# Nanobody design against a DUF3168 domain-containing protein

Target, a DUF3168 domain-containing protein: MFELLLDIKNALLAAGAKSVELGIEEGISADDTPFIRIVPSMNEAGEFNREDLEFEVYIGTDIKDTLQETYQEHMDFVASIKNSLHLKQIGTGICYFQRAVFDKDVVKNFKVAMMSFALKDIS

Starting nanobody: EVQLVESGGGVVQPGRSLRLSCAASGFLLILNNMHWVRQAPGKGLEWIGNIRPLYDANYNPSLKSLVTISRDDSTNTLYLQMNSLRAEDTAIYYCARDKFPARKNGSNLSFFDYWGKGTLVTVSS

A model of the two together, with the target as the first chain:
């Protein structure tokens, strides 16, 4: 499980982020943008699926001088992350993009999205 | 420094509505899994619901029709809206942070790393 999370992290190092980390640190801010943060999905008992690794990628990008630049950078970053993981082999599994969810409100300091993935056939 | 400060409690009459606030500092609510929990006098803790990053809120099925959890990212404030209050809703209400932002729906309180001090709601005529 943890080794697969490190492999996912490594696959995202080329996506153009300032940093790629497992988990989300308390002090994360606009100074960390563009950032990628990888979080495994857990059931309510805090357990992982043994056959598939579901995980979420939280991203943030800077607010630029114009809305057009802000959205362009944000969408390019989402596309880069999808291209780095979708249909890629990681360990014995194949990674599938499931969905992206975008913040409906403008965050004052940076723009946030979440991307959901499944790494299937890991057992 | 992580802090959670609940407010909005007080004495209200039965049948009224009340909105509680939880001001967060030291971290961003939009990137965290936040919960509301209450404790009635002489009772154990009761999980009310949670809101995960960029997901809709999830609720204790027994309270689902009575409560709404929301978040204001511009003020980094979590809310609990309670409607049609009854005497049994008298409790101390807490907001809490789950140490795992992507832990699916759950009332397992052992995963909460930070708690507010609580705000007292008394429903009395």
């Amino acid at each position: 499980m943890f080794e697969l999370l490190l492999d996912i992290k490594n696959a995202l190092l080329a996506a153009g982020a300032k940093s790629v980390e497992l988990g989300i640190e308390e002090g994360i801010s606009a100074d960390d943008t563009p950032f990628i943060r990888i979080v495994p999905s857990m059931n309510e008992a805090g357990e992982f699926n043994r056959e598939d690794l579901e995980f979420e990628v939280y991203i943030g990008t800077d607010i630029k001088d114009t809305l057009q630049e802000t959205y362009q950078e944000h969408m390019d970053f989402v596309a880069s992350i999808k291209n780095s993981l979708h249909l890629k082999q990681i360990g014995t599994g194949i990674c599938y993009f499931q969905r992206a969810v975008f913040d409906k409100d403008v965050v004052k300091n940076f723009k946030v999205a979440m991307m959901s993935f499944a790494l299937k056939d890991i057992s | 420094e992580v802090q959670l400060v609940e407010s909005g409690g007080g004495v209200v009459q039965p049948g009224r509505s009340l909105r509680l606030s939880c001001a967060a500092s030291g971290f961003l609510l939009i990137l965290n899994n936040m919960h509301w929990v209450r404790q009635a006098p002489g009772k154990g803790l009761e999980w009310i619901g949670n809101i995960r990053p960029l997901y809709d809120a999830n609720y204790n099925p027994s309270l689902k029709s009575l409560v709404t959890i929301s978040r204001d990212d511009s003020t980094n404030t979590l809310y609990l809206q309670m409607n049609s209050l009854r005497a049994e809703d008298t409790a101390i209400y807490y907001c809490a942070r789950d140490k795992f932002p992507a832990r699916k729906n759950g009332s397992n309180l052992s995963f909460f790393d930070y708690w507010g001090k609580g705000t007292l709601v008394t429903v009395s005529s």

The structures and binding effects described here may be plausible, but all are computed and none has been measured.

1. I30→V, in the binder's CDR1, ranks better than the starting design and becomes the parent sequence. Isoleucine lies against target D103, whereas the shorter valine meets target V107 and V112, and binder L28 gains contact with target V107 and K108. Nonpolar neighbors probably suit this side chain better than a carboxylate does, even though binder D72 now approaches the similarly charged target D105.

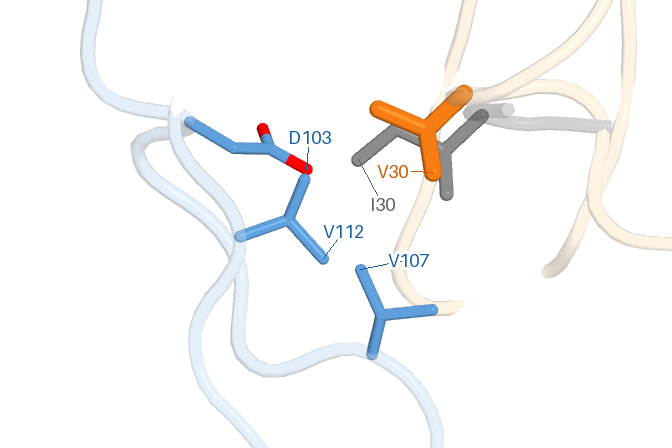
I30→V, with the old side chain in gray, the new one in orange, and target D103, V107 and V112 in blue. Here and below, any dashes link polar atoms that lie close in one sampled model; the text goes by what most predictions agree on, which may be fewer bonds.

2. S107→P, in CDR3, is predicted to boost binding and is carried forward. Serine and proline alike only graze target E44, so direct contact does not explain the gain. Elsewhere, binder R52 forms a salt bridge with target E56, while binder K104 loses its bridge to target E54. Proline restricts the backbone and may steady a useful loop shape.

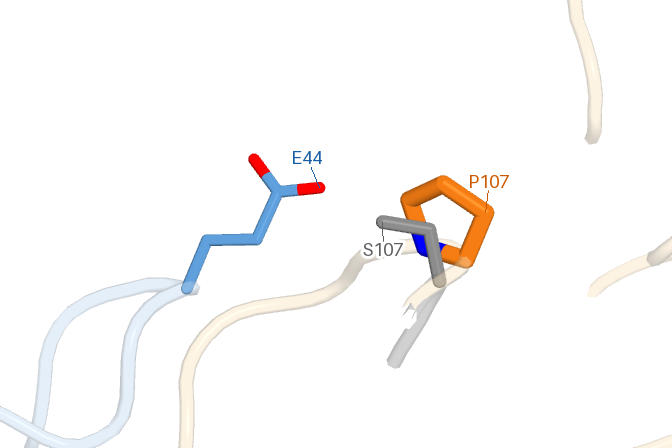
S107→P beside target E44.

3. L28→H, in CDR1, leaves predicted affinity about the same, and the parent sequence keeps leucine. Histidine retains the packing against target V107 and F110, gives up target K108, and hydrogen-bonds to the backbone of target I28. The new polar contact may roughly repay the lost packing.

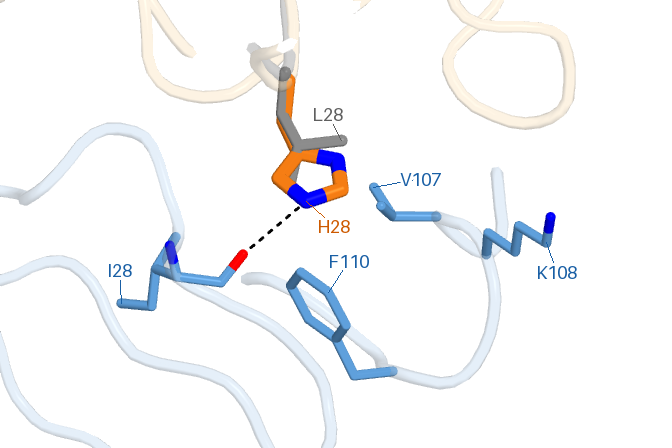
L28→H among target I28, V107, K108 and F110.

4. A102→R, in CDR3, brings a large predicted loss and is dropped. Alanine rests on target V39 while its backbone hydrogen-bonds to that of target M42. Arginine adds a salt bridge to target E56 and a hydrogen bond to target Y58, but the backbone bond disappears, as does binder R52's bridge to E56. The long side chain seems to compete for an acid that already has a partner while pulling CDR3 out of register.

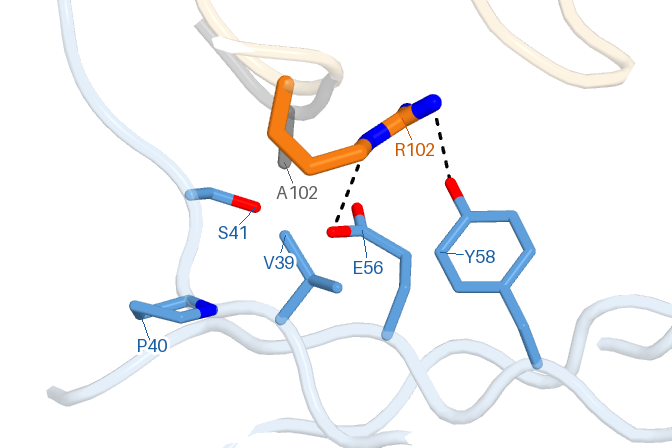
A102→R with target V39, P40, S41, E56 and Y58.

5. L28→D, in CDR1, ranks worse, so leucine stays. Leucine's packing against target V107, K108 and F110 gives way to glancing contact with target I28 and F110. Since histidine is tolerated here, polarity alone is unlikely to be the problem. Aspartate is probably too short, and too costly to strip of water, for this largely nonpolar patch.

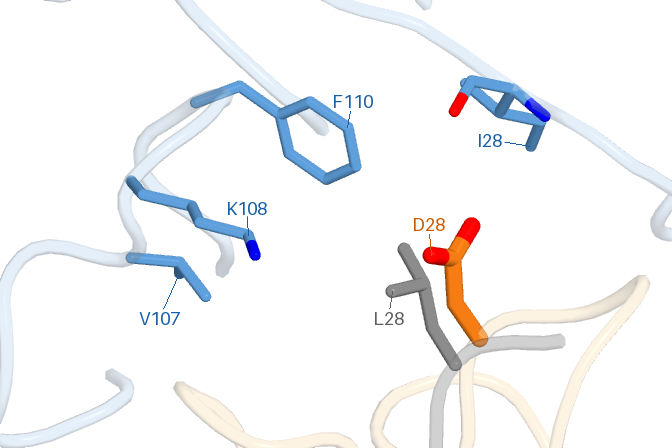
L28→D near target I28, V107, K108 and F110.

6. With R103→S, in CDR3, predicted affinity decreases sharply, and the edit is discarded. Arginine lies along target M42 and G46 and hydrogen-bonds to the backbone of target E44. The serine variant cannot be placed reliably on the target, so its contacts are unknown, but so short a side chain is unlikely to span the same stretch of loop.

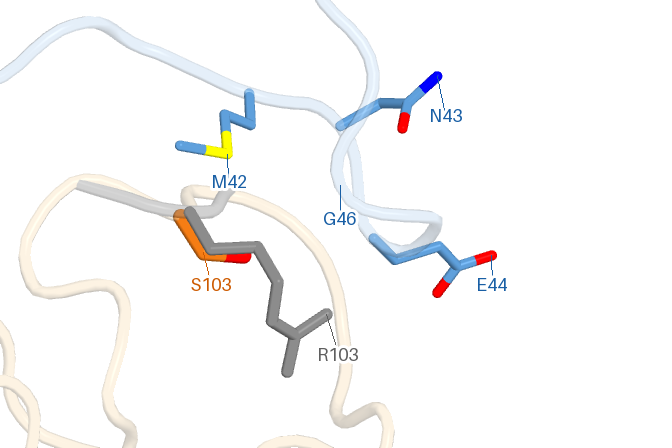
R103→S with target M42, N43, E44 and G46.

7. R103→Q, at the same CDR3 position, is predicted to diminish binding and is not kept. Glutamine touches target E44 but reproduces neither arginine's hydrogen bond nor its packing against target M42 and G46. Neighboring binder A102 also loses its backbone bond to M42. The salt bridge from binder K104 to target E54 returns, apparently without making up the difference.

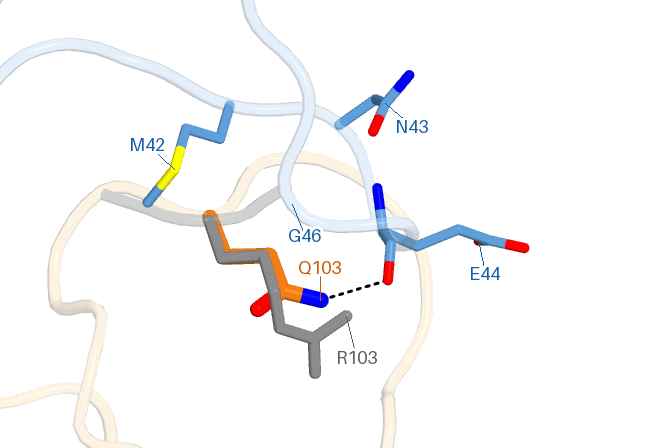
R103→Q alongside target M42, N43, E44 and G46.

8. R103→Y ranks far worse, leaving arginine in the parent sequence. Tyrosine contacts target N43 and E44 and preserves the hydrogen bond to the E44 backbone. However, binder A102 and K104 lose their backbone bonds to target M42. Taken together, the substitutions suggest that arginine's long, flexible side chain can reach the target loop while letting the flanking backbone pair with it.

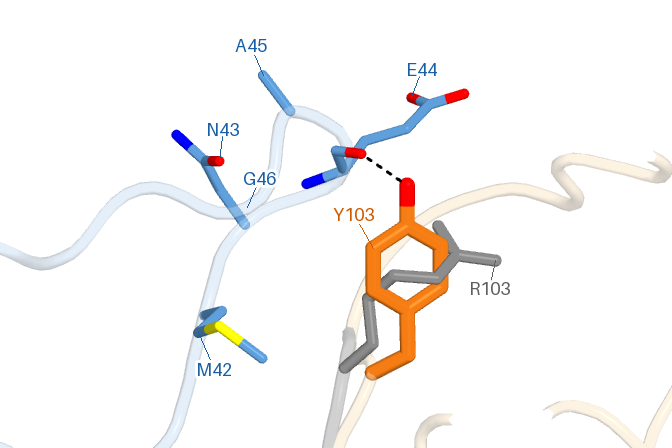
R103→Y and the target stretch from M42 to G46.

9. For R52→V, in CDR2, the predicted effect is strongly negative, and the parent sequence is unchanged. Arginine supplies a salt bridge to E56 on a target strand, which a short, uncharged valine cannot make. No dependable binding arrangement emerges for this variant, so the missing charge pair is a likely cause that new contacts cannot confirm.

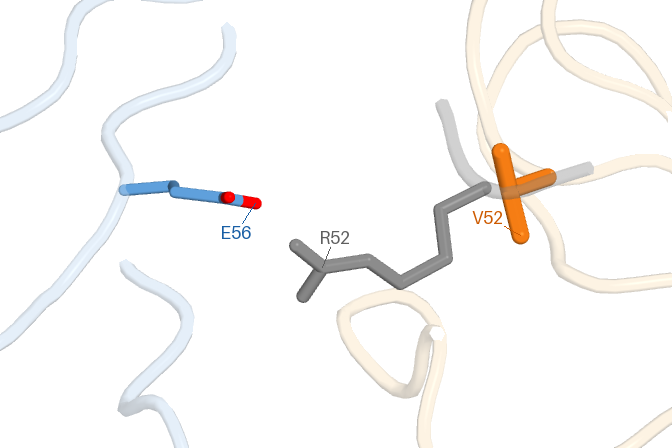
R52→V next to target E56.

10. F100→I, in CDR3, is predicted to diminish binding greatly and is set aside. Either side chain touches target M42, but with isoleucine the surrounding packing thins: binder A102 leaves target V39, binder R103 leaves target M42, and binder Y55 no longer packs against target E56. New polar links, from binder K104 to target E54 and from binder N108 to the target E44 backbone, do not compensate. The flat ring may seat the loop in a way that a branched side chain cannot.

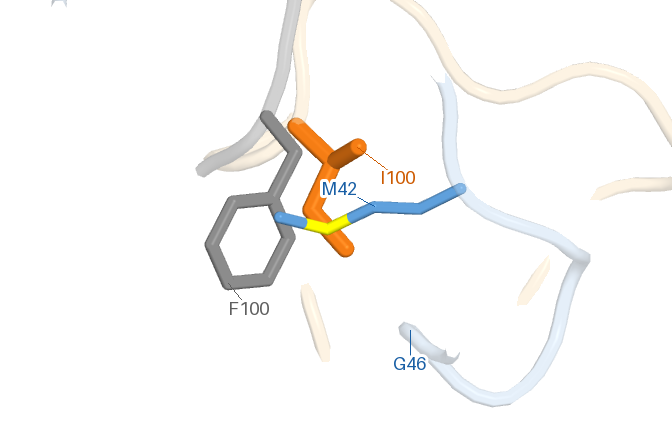
F100→I with target M42 and G46.

11. Y55→M, in CDR2, gives a predicted gain and joins the parent sequence. Tyrosine hydrogen-bonds to target E56 and R99 and lies against them and target M114, while methionine settles on target V101 instead. Binder R52 gains a hydrogen bond to target Y58, binder L54 reaches target V112, and binder R103 packs against target E44. Binder D72 and D73 also no longer sit close to target D105 and D103. A flexible nonpolar residue may let its neighbors fit better and ease charge repulsion, outweighing the lost hydrogen bonds.

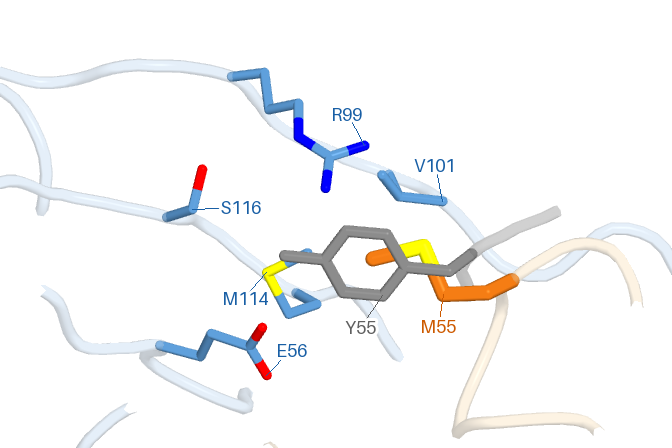
Y55→M among target E56, R99, V101, M114 and S116.

12. L31→F, in CDR1, ranks about level with the parent sequence and is not adopted. Leucine touches target Y58, and phenylalanine extends this to target I24, I28, F35, F110 and V112. Yet binder M55 loses target V101, and binder D72 and D73 again approach the target's aspartates. These costs may cancel the benefit of broader hydrophobic packing.

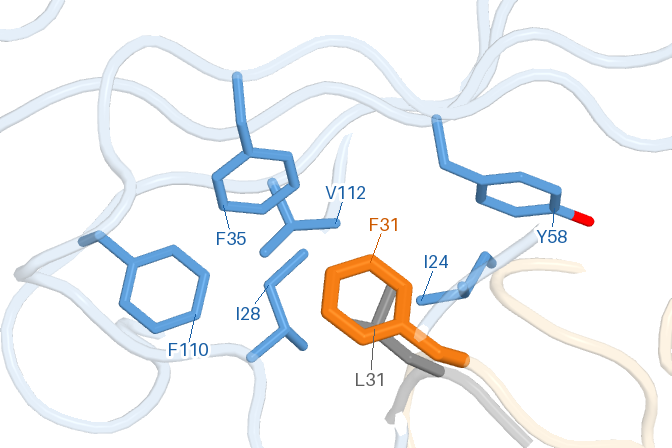
L31→F with target I24, I28, F35, Y58, F110 and V112.

13. G106→S, in CDR3, has a negative predicted effect, so glycine remains. Glycine only brushes target E44, whereas serine packs against it and binder R103 ceases to do so. The added side chain may displace a more useful contact, or the loop may need a backbone shape that glycine adopts more easily.

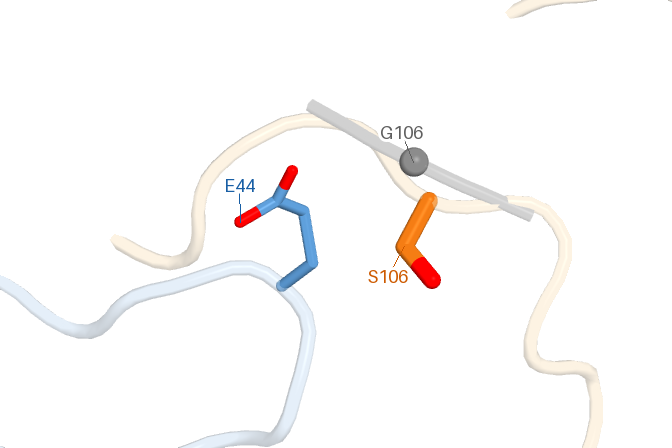
G106→S beside target E44.

14. With R52→S, in CDR2, predicted affinity decreases, and the edit is left out. Arginine now has both the salt bridge to target E56 and the hydrogen bond to target Y58, while serine makes no lasting contact with the target. Binder M55 also loses target V101, and binder A102 loses target E56, suggesting that R52 helps position both CDR2 and CDR3.

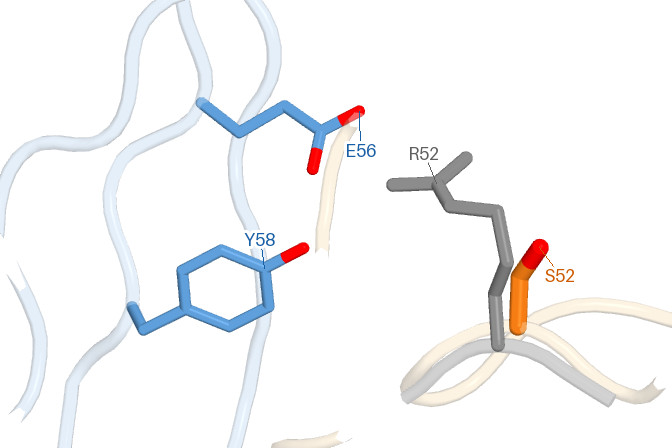
R52→S near target E56 and Y58.

15. R52→Y, at the same CDR2 position, produces a large predicted loss, and arginine is retained. The modelled complex is too uncertain to show what replaces the bonds to target E56 and Y58. Tyrosine offers bulk and a hydroxyl but no positive charge. Alongside valine and serine, it points to a need for arginine's charge and reach.

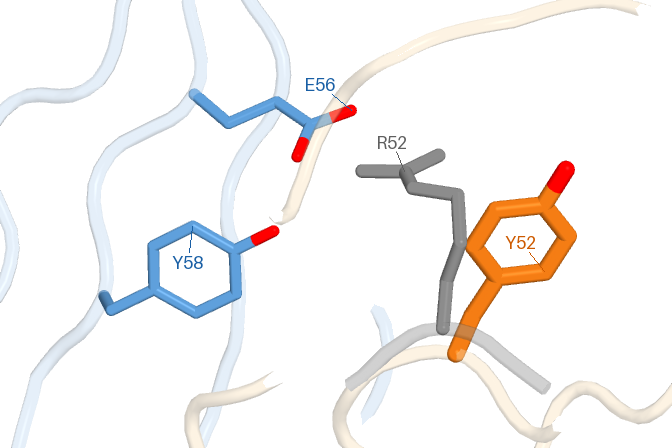
R52→Y with target E56 and Y58.

16. P101→W, in CDR3, ranks far worse and is not carried forward. Tryptophan keeps proline's contact with target V39 and adds target I24. Further along the loop, however, binder R103 loses its hydrogen bond and packing with target E44, and binder K104 parts from target N43. Extra bulk, or the loss of proline's rigidity, probably shifts this segment.

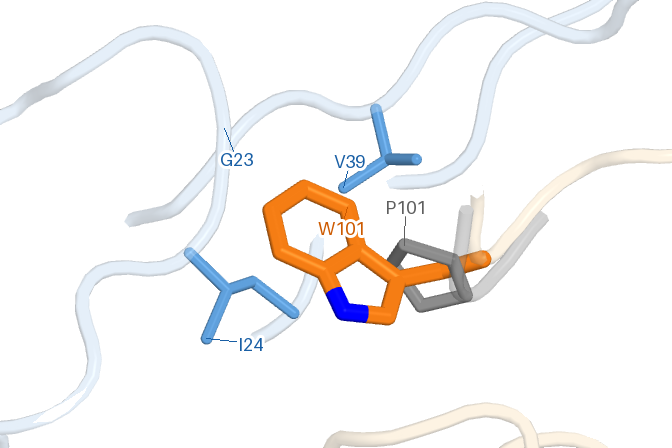
P101→W among target G23, I24 and V39.

The best design is variant 11, which carries I30→V + S107→P + Y55→M. It ranks far better than the starting nanobody, and its interface is predicted with confidence.

Final sequence: EVQLVESGGGVVQPGRSLRLSCAASGFLLVLNNMHWVRQAPGKGLEWIGNIRPLMDANYNPSLKSLVTISRDDSTNTLYLQMNSLRAEDTAIYYCARDKFPARKNGPNLSFFDYWGKGTLVTVSS

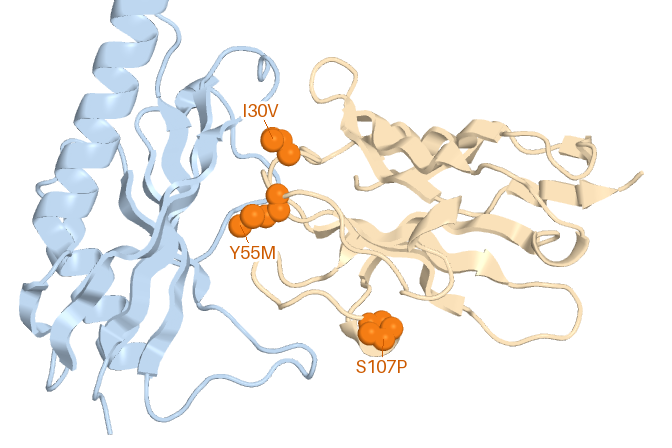
The whole final complex, with the target in pale blue, the binder in pale orange and the side chains that differ from the start as orange spheres.

The predictions favor a binder whose CDR3 lies closely along target V39 to G46, with the backbones of binder A102 and K104 hydrogen-bonded to that of target M42. Among the residues tried, this segment does best with an aromatic ring at 100, proline at 101, a small alanine at 102 and arginine at 103. Glycine at 106 and proline at 107 are each preferred to serine, possibly for the loop shape they allow.

In CDR2, the predictions favor a long, positive R52 facing target E56 and Y58, and a flexible, nonpolar M55 against target V101. In CDR1, they favor the smaller valine at 30, beside target V107, and accept leucine or histidine at 28 and leucine or phenylalanine at 31. The final model also places binder L54 against target V101, D103 and V112 to M114, and binder F111 against target A45 and G46, with salt bridges from binder D56 to target K104 and from binder R97 to target E26. No variant tests those positions.

The predictions argue against aspartate at binder position 28, bulky side chains at 101 or 102, isoleucine at 100, and replacing R52 or R103. Added side-chain contacts tend to bring no predicted benefit when they loosen CDR3 from the target loop or take target E56 away from binder R52.